A binding site built largely from β-strands poses a mixed chemical problem, because backbone hydrogen-bonding groups, hydrophobic side chains and charges of both signs all lie close together. The target here, a polyketide cyclase from Actinosynnema, presented such a surface to a 72-residue minibinder. All structures and binding outcomes were computed from models of the two proteins together, and none was measured.

Target sequence: MNDWPRLTQDEQRELLAVIAVTLLESAPSDWQRIVLEHRQLGGHIEISVGLISEDGALRAWTPPQRVWHRFQDLRAGAREPDRGTWFTARYTLERPDRFDVHYEWTAEPEFREPPTARDYREDREEFPRGPEHTPAWFRDRLREAVGDPGHKACL

Starting binder sequence: MIYELRLILNGDSYDLTLEKIGDKEYEVTVKNLDDDDDEPLRVRVRQNEPDVAFLIFYVGDEVFDALFILEQ

A model of the two together, with the target as the first chain:
């Protein structure tokens, strides 16, 4: 049972702005561009962060954990009946404060570790998809999951 | 095509060279600028879009990753 309400477009925009403010308040002072990517399937979440400083260096940096909670809220809130929700969000913030987001609803996410059979089943149960809205790779992974024991989660 | 970048990770600076050797395939050379004899930083590159790459760094048992925008 998911607890996340569906979000209006205005509510989604507000969450995106909260993410921007959080990044602006927490990033190293010499940041120039921040790219965040949230990839999720059921309970399997992988995140990637790119921070480019003003001098061009790529800096390893981790945003506050609440940023990832906001992406989870966005994912649950963006769901549509029988269409599920997006699998990947790429969020870009450019100095001084310009942001945008791209959502990927159909392409298979580039996970470092494969999600488990349980992850696929949980995602389908929480975000049901009609056959016409179930990508072939998702369907194939579900089919493999029925035939295989669960795999270890790796995050 | 060759991309050069400086990475700052765990207080060390690294020079990375990413040489494109095929479609979405890169050969990575890593040099720790602060310790020539340090254990090599293992780096994997994954790419699903032409302008974005994931750089995955393994330091001992820890894994770090970063998105790198492949710019002109």
């Amino acid at each position: 049972m998911n607890d996340w309400p569906r979000l209006t477009q205005d509510e989604q925009r507000e969450l995106l702005a909260v993410i921007a403010v959080t990044l602006l308040e927490s990033a190293p002072s010499d940041w120039q561009r921040i790219v965040l990517e949230h990839r999720q399937l059921g309970g399997h979440i992988e995140i990637s962060v790119g921070l480019i400083s003003e001098d061009g260096a790529l800096r390893a940096w981790t945003p506050p954990q609440r940023v990832w909670h906001r992406f989870q809220d966005l994912r649950a809130g963006a769901r549509e009946p029988d269409r599920g929700t997006w699998f990947t969000a790429r969020y870009t913030l450019e100095r001084p404060d310009r942001f945008d987001v791209h959502y990927e609803w159909t392409a298979e996410p580039e996970f470092r570790e494969p999600p488990t059979a349980r992850d696929y089943r949980e995602d389908r149960e929480e975000f049901p998809r009609g056959p016409e809205h179930t990508p072939a790779w998702f369907r194939d992974r579900l089919r493999e999951a029925v035939g295989d024991p669960g795999h270890k989660a790796c995050l | 095509m060759i991309y050069e970048l400086r990475l700052i990770l765990n207080g060390d600076s690294y020079d990375l060279t990413l040489e494109k050797i095929g479609d979405k395939e890169y050969e990575v050379t890593v040099k720790n600028l602060d310790d020539d004899d340090d254990e090599p930083l293992r780096v994997r590159v994954r790419q699903n879009e032409p302008d974005v790459a994931f750089l995955i760094f393994y330091v001992g048992d820890e894994v770090f990753d970063a998105l790198f925008i492949l710019e002109q």

The starting design could not be placed reliably on the target. Each variant was made from the best design so far and compared with it, and every edit was in the binder.

The first variant changed aspartate 65 to asparagine, and predicted affinity was compromised. The edit removed a negative charge from strand 6, but neither design had a dependable placement, so no contact could explain the result.

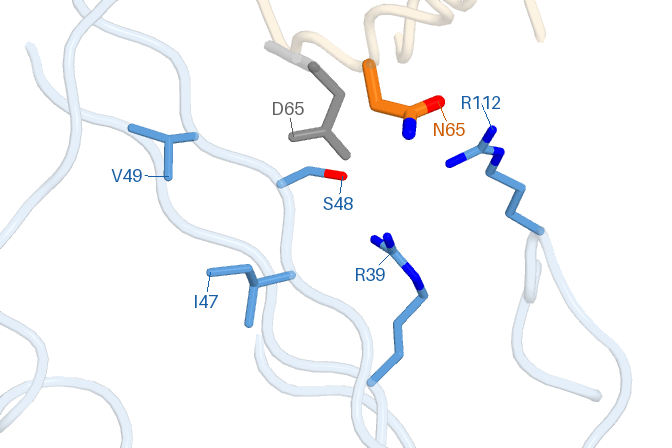
Aspartate 65 to asparagine near target Arg39, Ser48 and Arg112, with the old side chain in gray, the new one in orange and target residues in blue. In every panel, a dashed line is a polar contact in that particular model; a bond that most other predictions lack is treated as absent in the text.

For arginine 6 to phenylalanine, the computed binding outcome was a loss. An aromatic ring replaced a positive charge on strand 1. The binding geometry remained uncertain, leaving the cause unresolved.

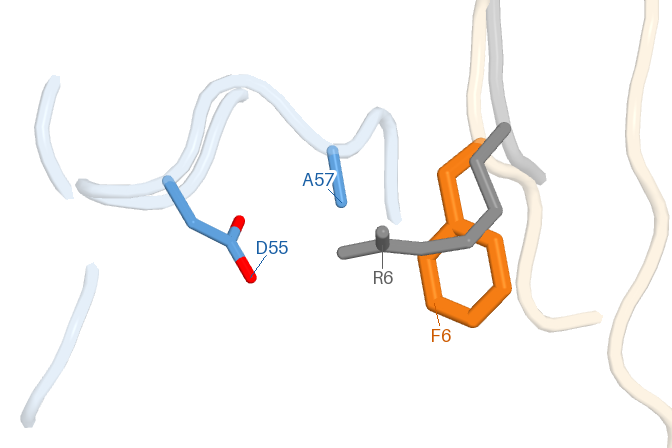
Arginine 6 to phenylalanine, with target Asp55 and Ala57.

Changing arginine 46 to histidine had a favorable predicted effect on complex formation. The binder now took up a defined position, with His46 on strand 4 hydrogen-bonded to the backbone of target Glu110. That bond may have helped, although the arginine had offered no reliable contacts for comparison. The edit was carried forward.

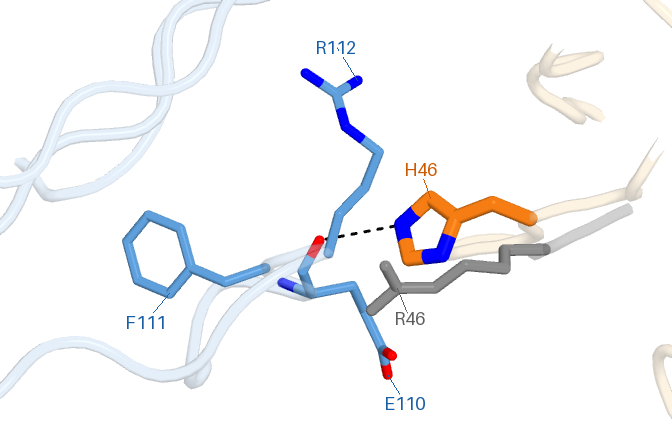
Arginine 46 to histidine, with target Glu110, Phe111 and Arg112.

With leucine 7 to proline, predicted affinity was severely compromised. Binder Leu7 had rested against target Leu58, and the variant lost its defined placement. Proline lacks an amide hydrogen and fits poorly within a β-strand, so it probably distorted strand 1 as well as removing a hydrophobic contact.

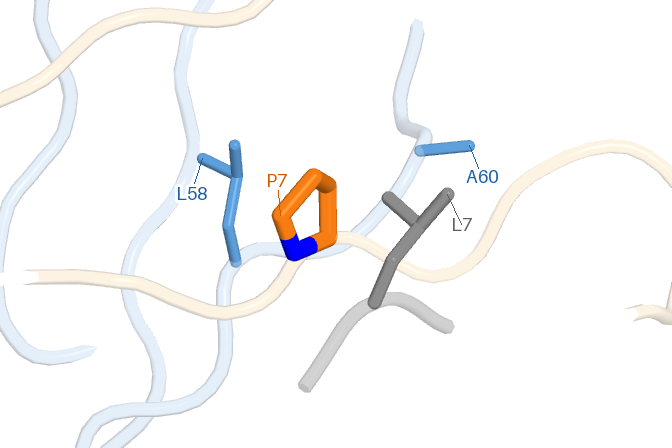
Leucine 7 to proline, with target Leu58 and Ala60.

For aspartate 65 to tryptophan, alanine 66 to serine, leucine 67 to aspartate and glutamate 71 to glutamine together, the modelled binding outcome was a large loss. Binder Asp65 had engaged target Ser48 and Arg112, and binder Glu71 had formed a salt bridge with target Arg33. Binder Ala66 and Leu67 had contacted target Leu58 and Val35, respectively. The variant, whose placement was uncertain, gave up both charged partners and made both hydrophobic positions polar, so no single edit could be blamed.

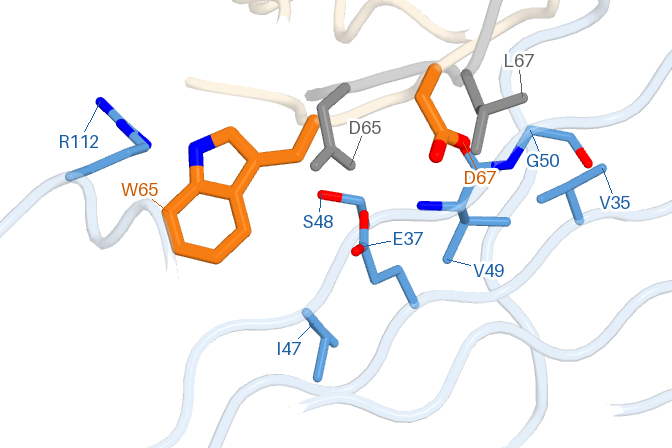
Leucine 67 to aspartate and aspartate 65 to tryptophan, with target Val35, Glu37, Ser48, Val49 and Arg112.

Changing alanine 66 to valine made essentially no difference to predicted complex formation. The larger side chain on strand 6 kept target Leu58 and also reached target Ala60, while binder Asp65 gained a backbone hydrogen bond with target Val49. The added contacts brought no evident benefit, and alanine was retained.

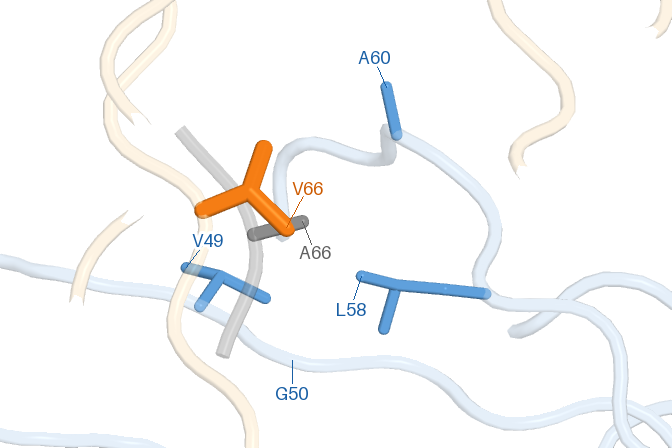
Alanine 66 to valine, with target Val49, Gly50, Leu58 and Ala60.

With isoleucine 8 to phenylalanine, expected affinity fell. Binder Ile8 had lain against target Ala57 and Arg59 while its backbone hydrogen-bonded to target Leu58 and Ala60, pairing strand 1 with the target. The variant could not be positioned reliably. A β-branched side chain, which favors strand geometry, may have suited this pairing better than a ring.

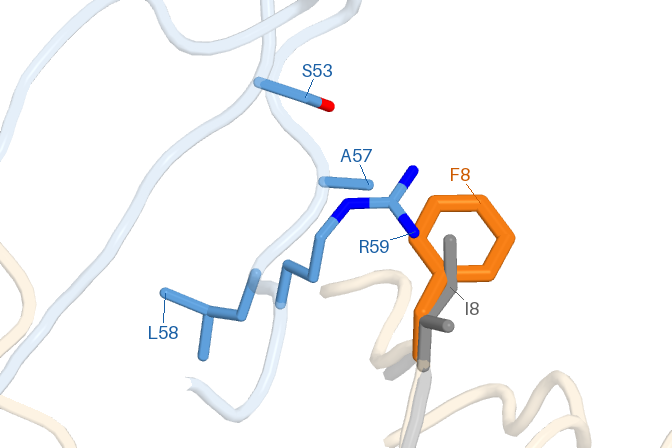
Isoleucine 8 to phenylalanine, with target Ala57, Leu58 and Arg59.

For arginine 6 to tyrosine, the predicted binding outcome was a large loss. Binder Arg6 had formed a salt bridge with target Asp55, contacted target Ala57 and made a backbone hydrogen bond with target Leu58. No dependable arrangement survived the edit. Tyrosine, like phenylalanine earlier, could not supply the positive charge, which plausibly accounted for both results.

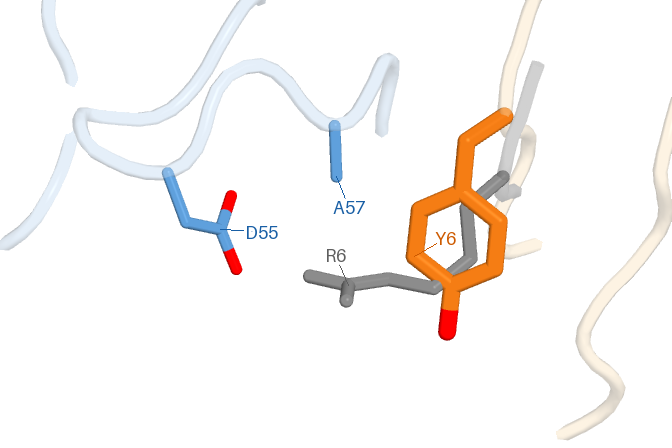
Arginine 6 to tyrosine, with target Asp55 and Ala57.

Changing phenylalanine 68 to leucine left modelled complex formation about the same. The ring on strand 6 had only grazed target Leu58, and the leucine made a similarly faint contact with target Ile52. Neither appeared to contribute much, and phenylalanine stayed.

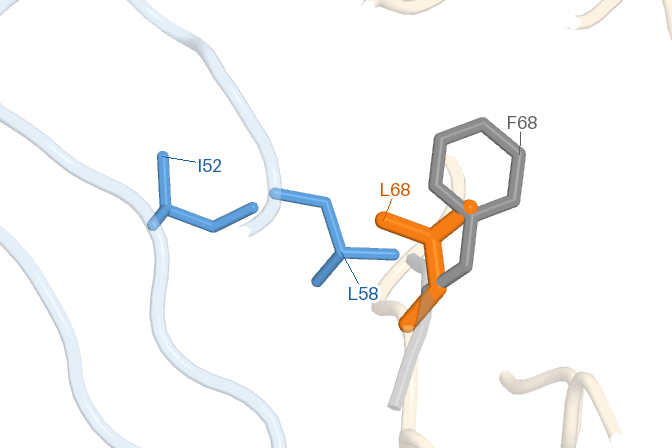
Phenylalanine 68 to leucine, with target Ile52 and Leu58.

With isoleucine 8 to tryptophan, predicted affinity declined. The isoleucine's contacts with target Ala57 and Arg59 gave way to an uncertain placement. As with phenylalanine, a bulky ring seemed poorly suited to a position where the two backbones had to approach closely.

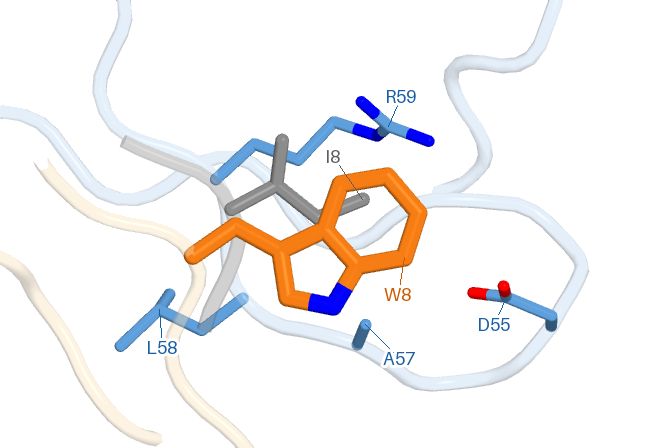
Isoleucine 8 to tryptophan, with target Asp55, Ala57, Leu58 and Arg59.

For aspartate 65 to phenylalanine, the computed binding outcome was a large loss, and the binder no longer settled in a defined position. The aspartate had hydrogen-bonded to target Ser48 and formed a salt bridge with target Arg112. A nonpolar ring could do neither, which suggested that this polar patch needed the carboxylate.

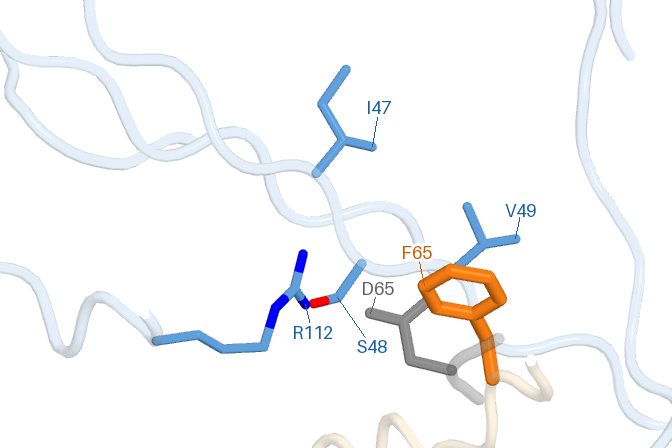
Aspartate 65 to phenylalanine, laid onto the earlier design's pose, with target Ile47, Ser48, Val49 and Arg112.

Combining isoleucine 8 to lysine, phenylalanine 54 to valine, aspartate 65 to asparagine and glutamate 71 to aspartate had an unfavorable predicted effect on complex formation. The edits put a positive charge where binder Ile8 had met target Arg59 and shrank the strand 5 residue that had covered target Glu37 and Ser48. They also neutralized the partner of target Arg112 and shortened that of target Arg33. The variant had no trustworthy placement, and the four effects could not be separated.

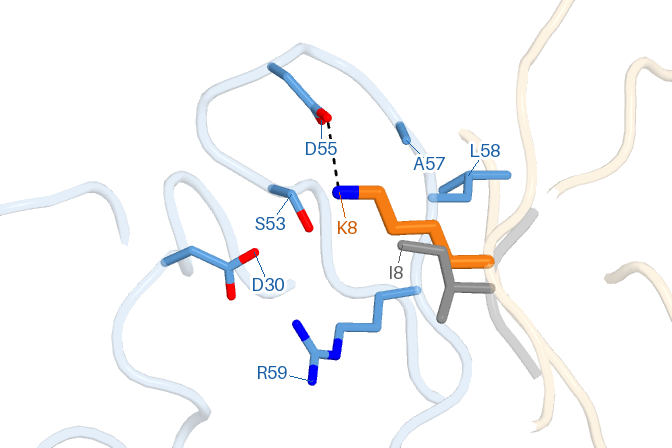
Isoleucine 8 to lysine, with target Asp55, Ala57, Leu58 and Arg59.

With alanine 66 to phenylalanine, expected affinity was compromised. The alanine had sat against target Leu58, whereas the variant's position was unresolved. Since valine had been tolerated here, the space probably accepted a larger aliphatic group more readily than a rigid ring.

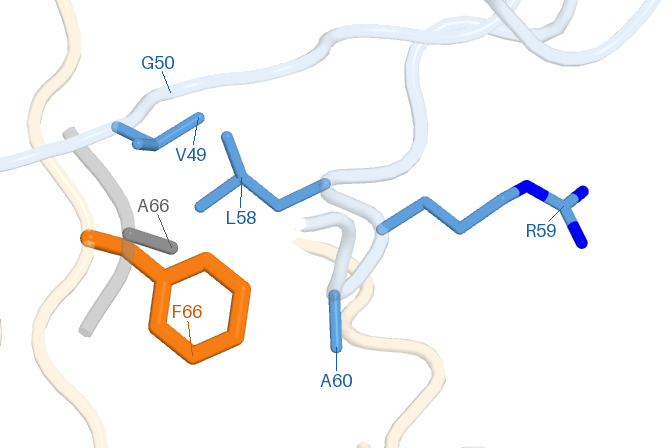
Alanine 66 to phenylalanine, with target Val49, Gly50, Leu58 and Ala60.

For leucine 67 to isoleucine, the predicted binding outcome was a large gain. The leucine had contacted target Val35 and made a backbone hydrogen bond with target Val49. Isoleucine kept both and extended its packing to target Glu37, Ser48, Val49 and Arg90. Elsewhere, binder His46 and Asn48 gained hydrogen bonds to target Glu110 and binder Leu55 met target Leu58, while binder Phe54 left target Glu37. Because the two residues are isomers, the gain likely came from shape, with β-branching steadying strand 6 and fitting the target surface more closely. The edit was carried forward.

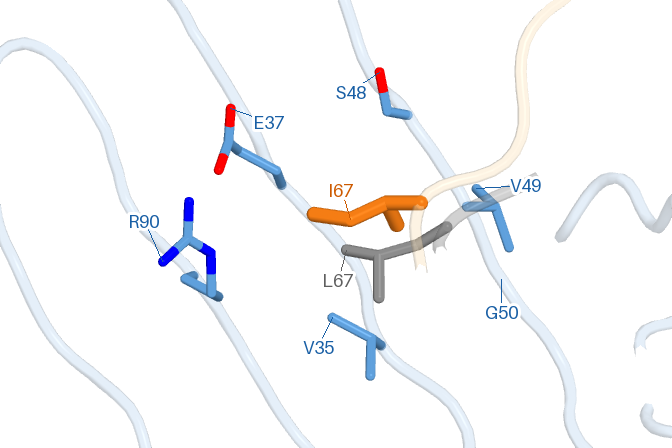
Leucine 67 to isoleucine, with target Val35, Glu37, Ser48, Val49 and Arg90.

Combining isoleucine 8 to valine, histidine 46 to arginine, glutamine 47 to arginine and alanine 66 to leucine had a favorable modelled effect on complex formation. Binder Val8 preserved the backbone pairing and the contact with target Arg59 but gave up target Ala57. Binder Leu66 reached target Ala60 as well as Leu58. Binder Arg47 formed a salt bridge with target Glu110, where glutamine had made no lasting contact.

In the same variant, binder Arg46 bonded to the backbone of target Glu110 and added a salt bridge with target Glu37 and a hydrogen bond to target Ser48, despite lying near the like charge of target Arg39. This reversed the earlier histidine edit, so the preference at position 46 may have depended on its surroundings. No edit could be credited alone, and all four were carried forward.

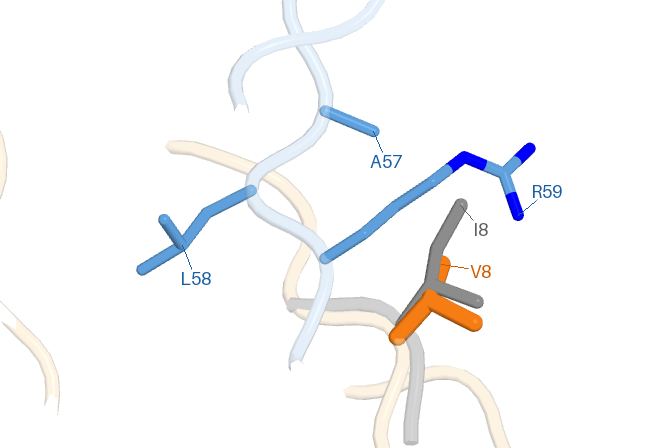
Isoleucine 8 to valine, with target Ala57, Leu58 and Arg59.

With aspartate 65 to asparagine in this new background, predicted affinity was severely compromised. Asparagine still lay against target Ser48 and kept the backbone bond with target Val49. However, it lost the hydrogen bond to target Ser48 and the salt bridge that aspartate had by then formed with target Arg39. Binder Arg46 also left target Glu37 and Ser48 for a salt bridge with target Glu110. Relief from the nearby negative charge of target Glu46 evidently did not compensate. Given the similar size of the two side chains, the carboxylate itself appeared to matter.

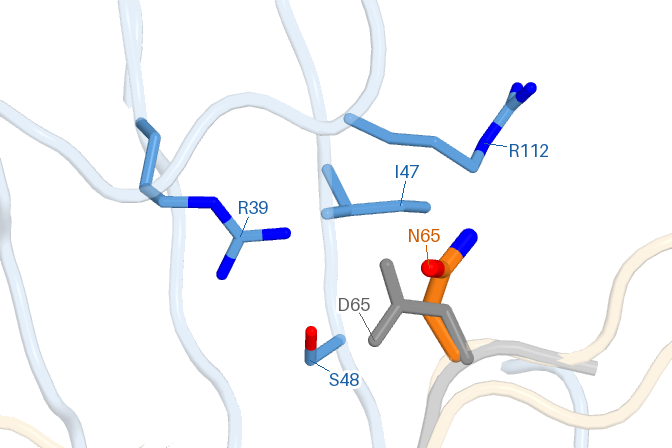
Aspartate 65 to asparagine, with target Arg39, Ile47, Ser48 and Arg112.

The best design overall differed from the start at Val8, Arg47, Leu66 and Ile67. It was predicted to bind far better than the starting design, and its interface was modelled with confidence.

Final binder sequence: MIYELRLVLNGDSYDLTLEKIGDKEYEVTVKNLDDDDDEPLRVRVRRNEPDVAFLIFYVGDEVFDLIFILEQ

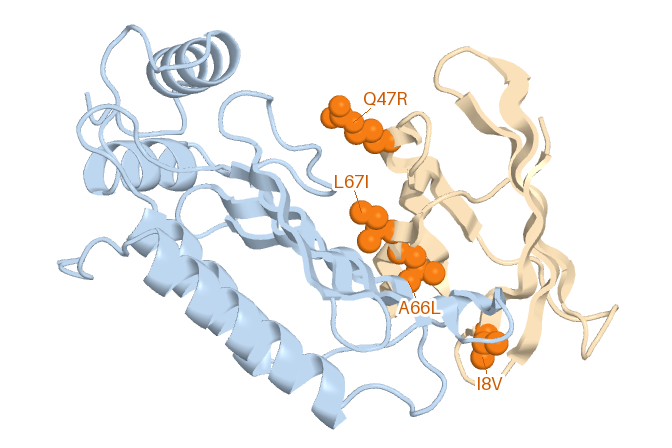
The final complex, with the target in pale blue, the binder in pale orange and side chains that differ from the start as orange spheres.

Overall, the predictions favored a binder that paired two strands with the target backbone, strand 1 along target Leu58 and Ala60 and strand 6 along target Val49 and Gly50. They favored aliphatic side chains on those strands: isoleucine at binder position 67 against target Val35, valine or isoleucine at 8, and leucine at 7 against target Leu58. Position 66 accepted alanine, valine or leucine, and 68 took either phenylalanine or leucine.

Around this core, the predictions favored matched charges, most clearly binder Asp65 facing target Arg39 and Ser48, and binder Arg6 facing target Asp55. Binder Arg46, Arg47, Glu49 and Glu71 paired with target Glu37, Glu110, Arg90 and Arg33, respectively, although the value of each of those bridges was not established individually. The changes to avoid, on these predictions, were proline at position 7, aromatic rings at 6, 8, 65 and 66, and removal of the negative charge at 65.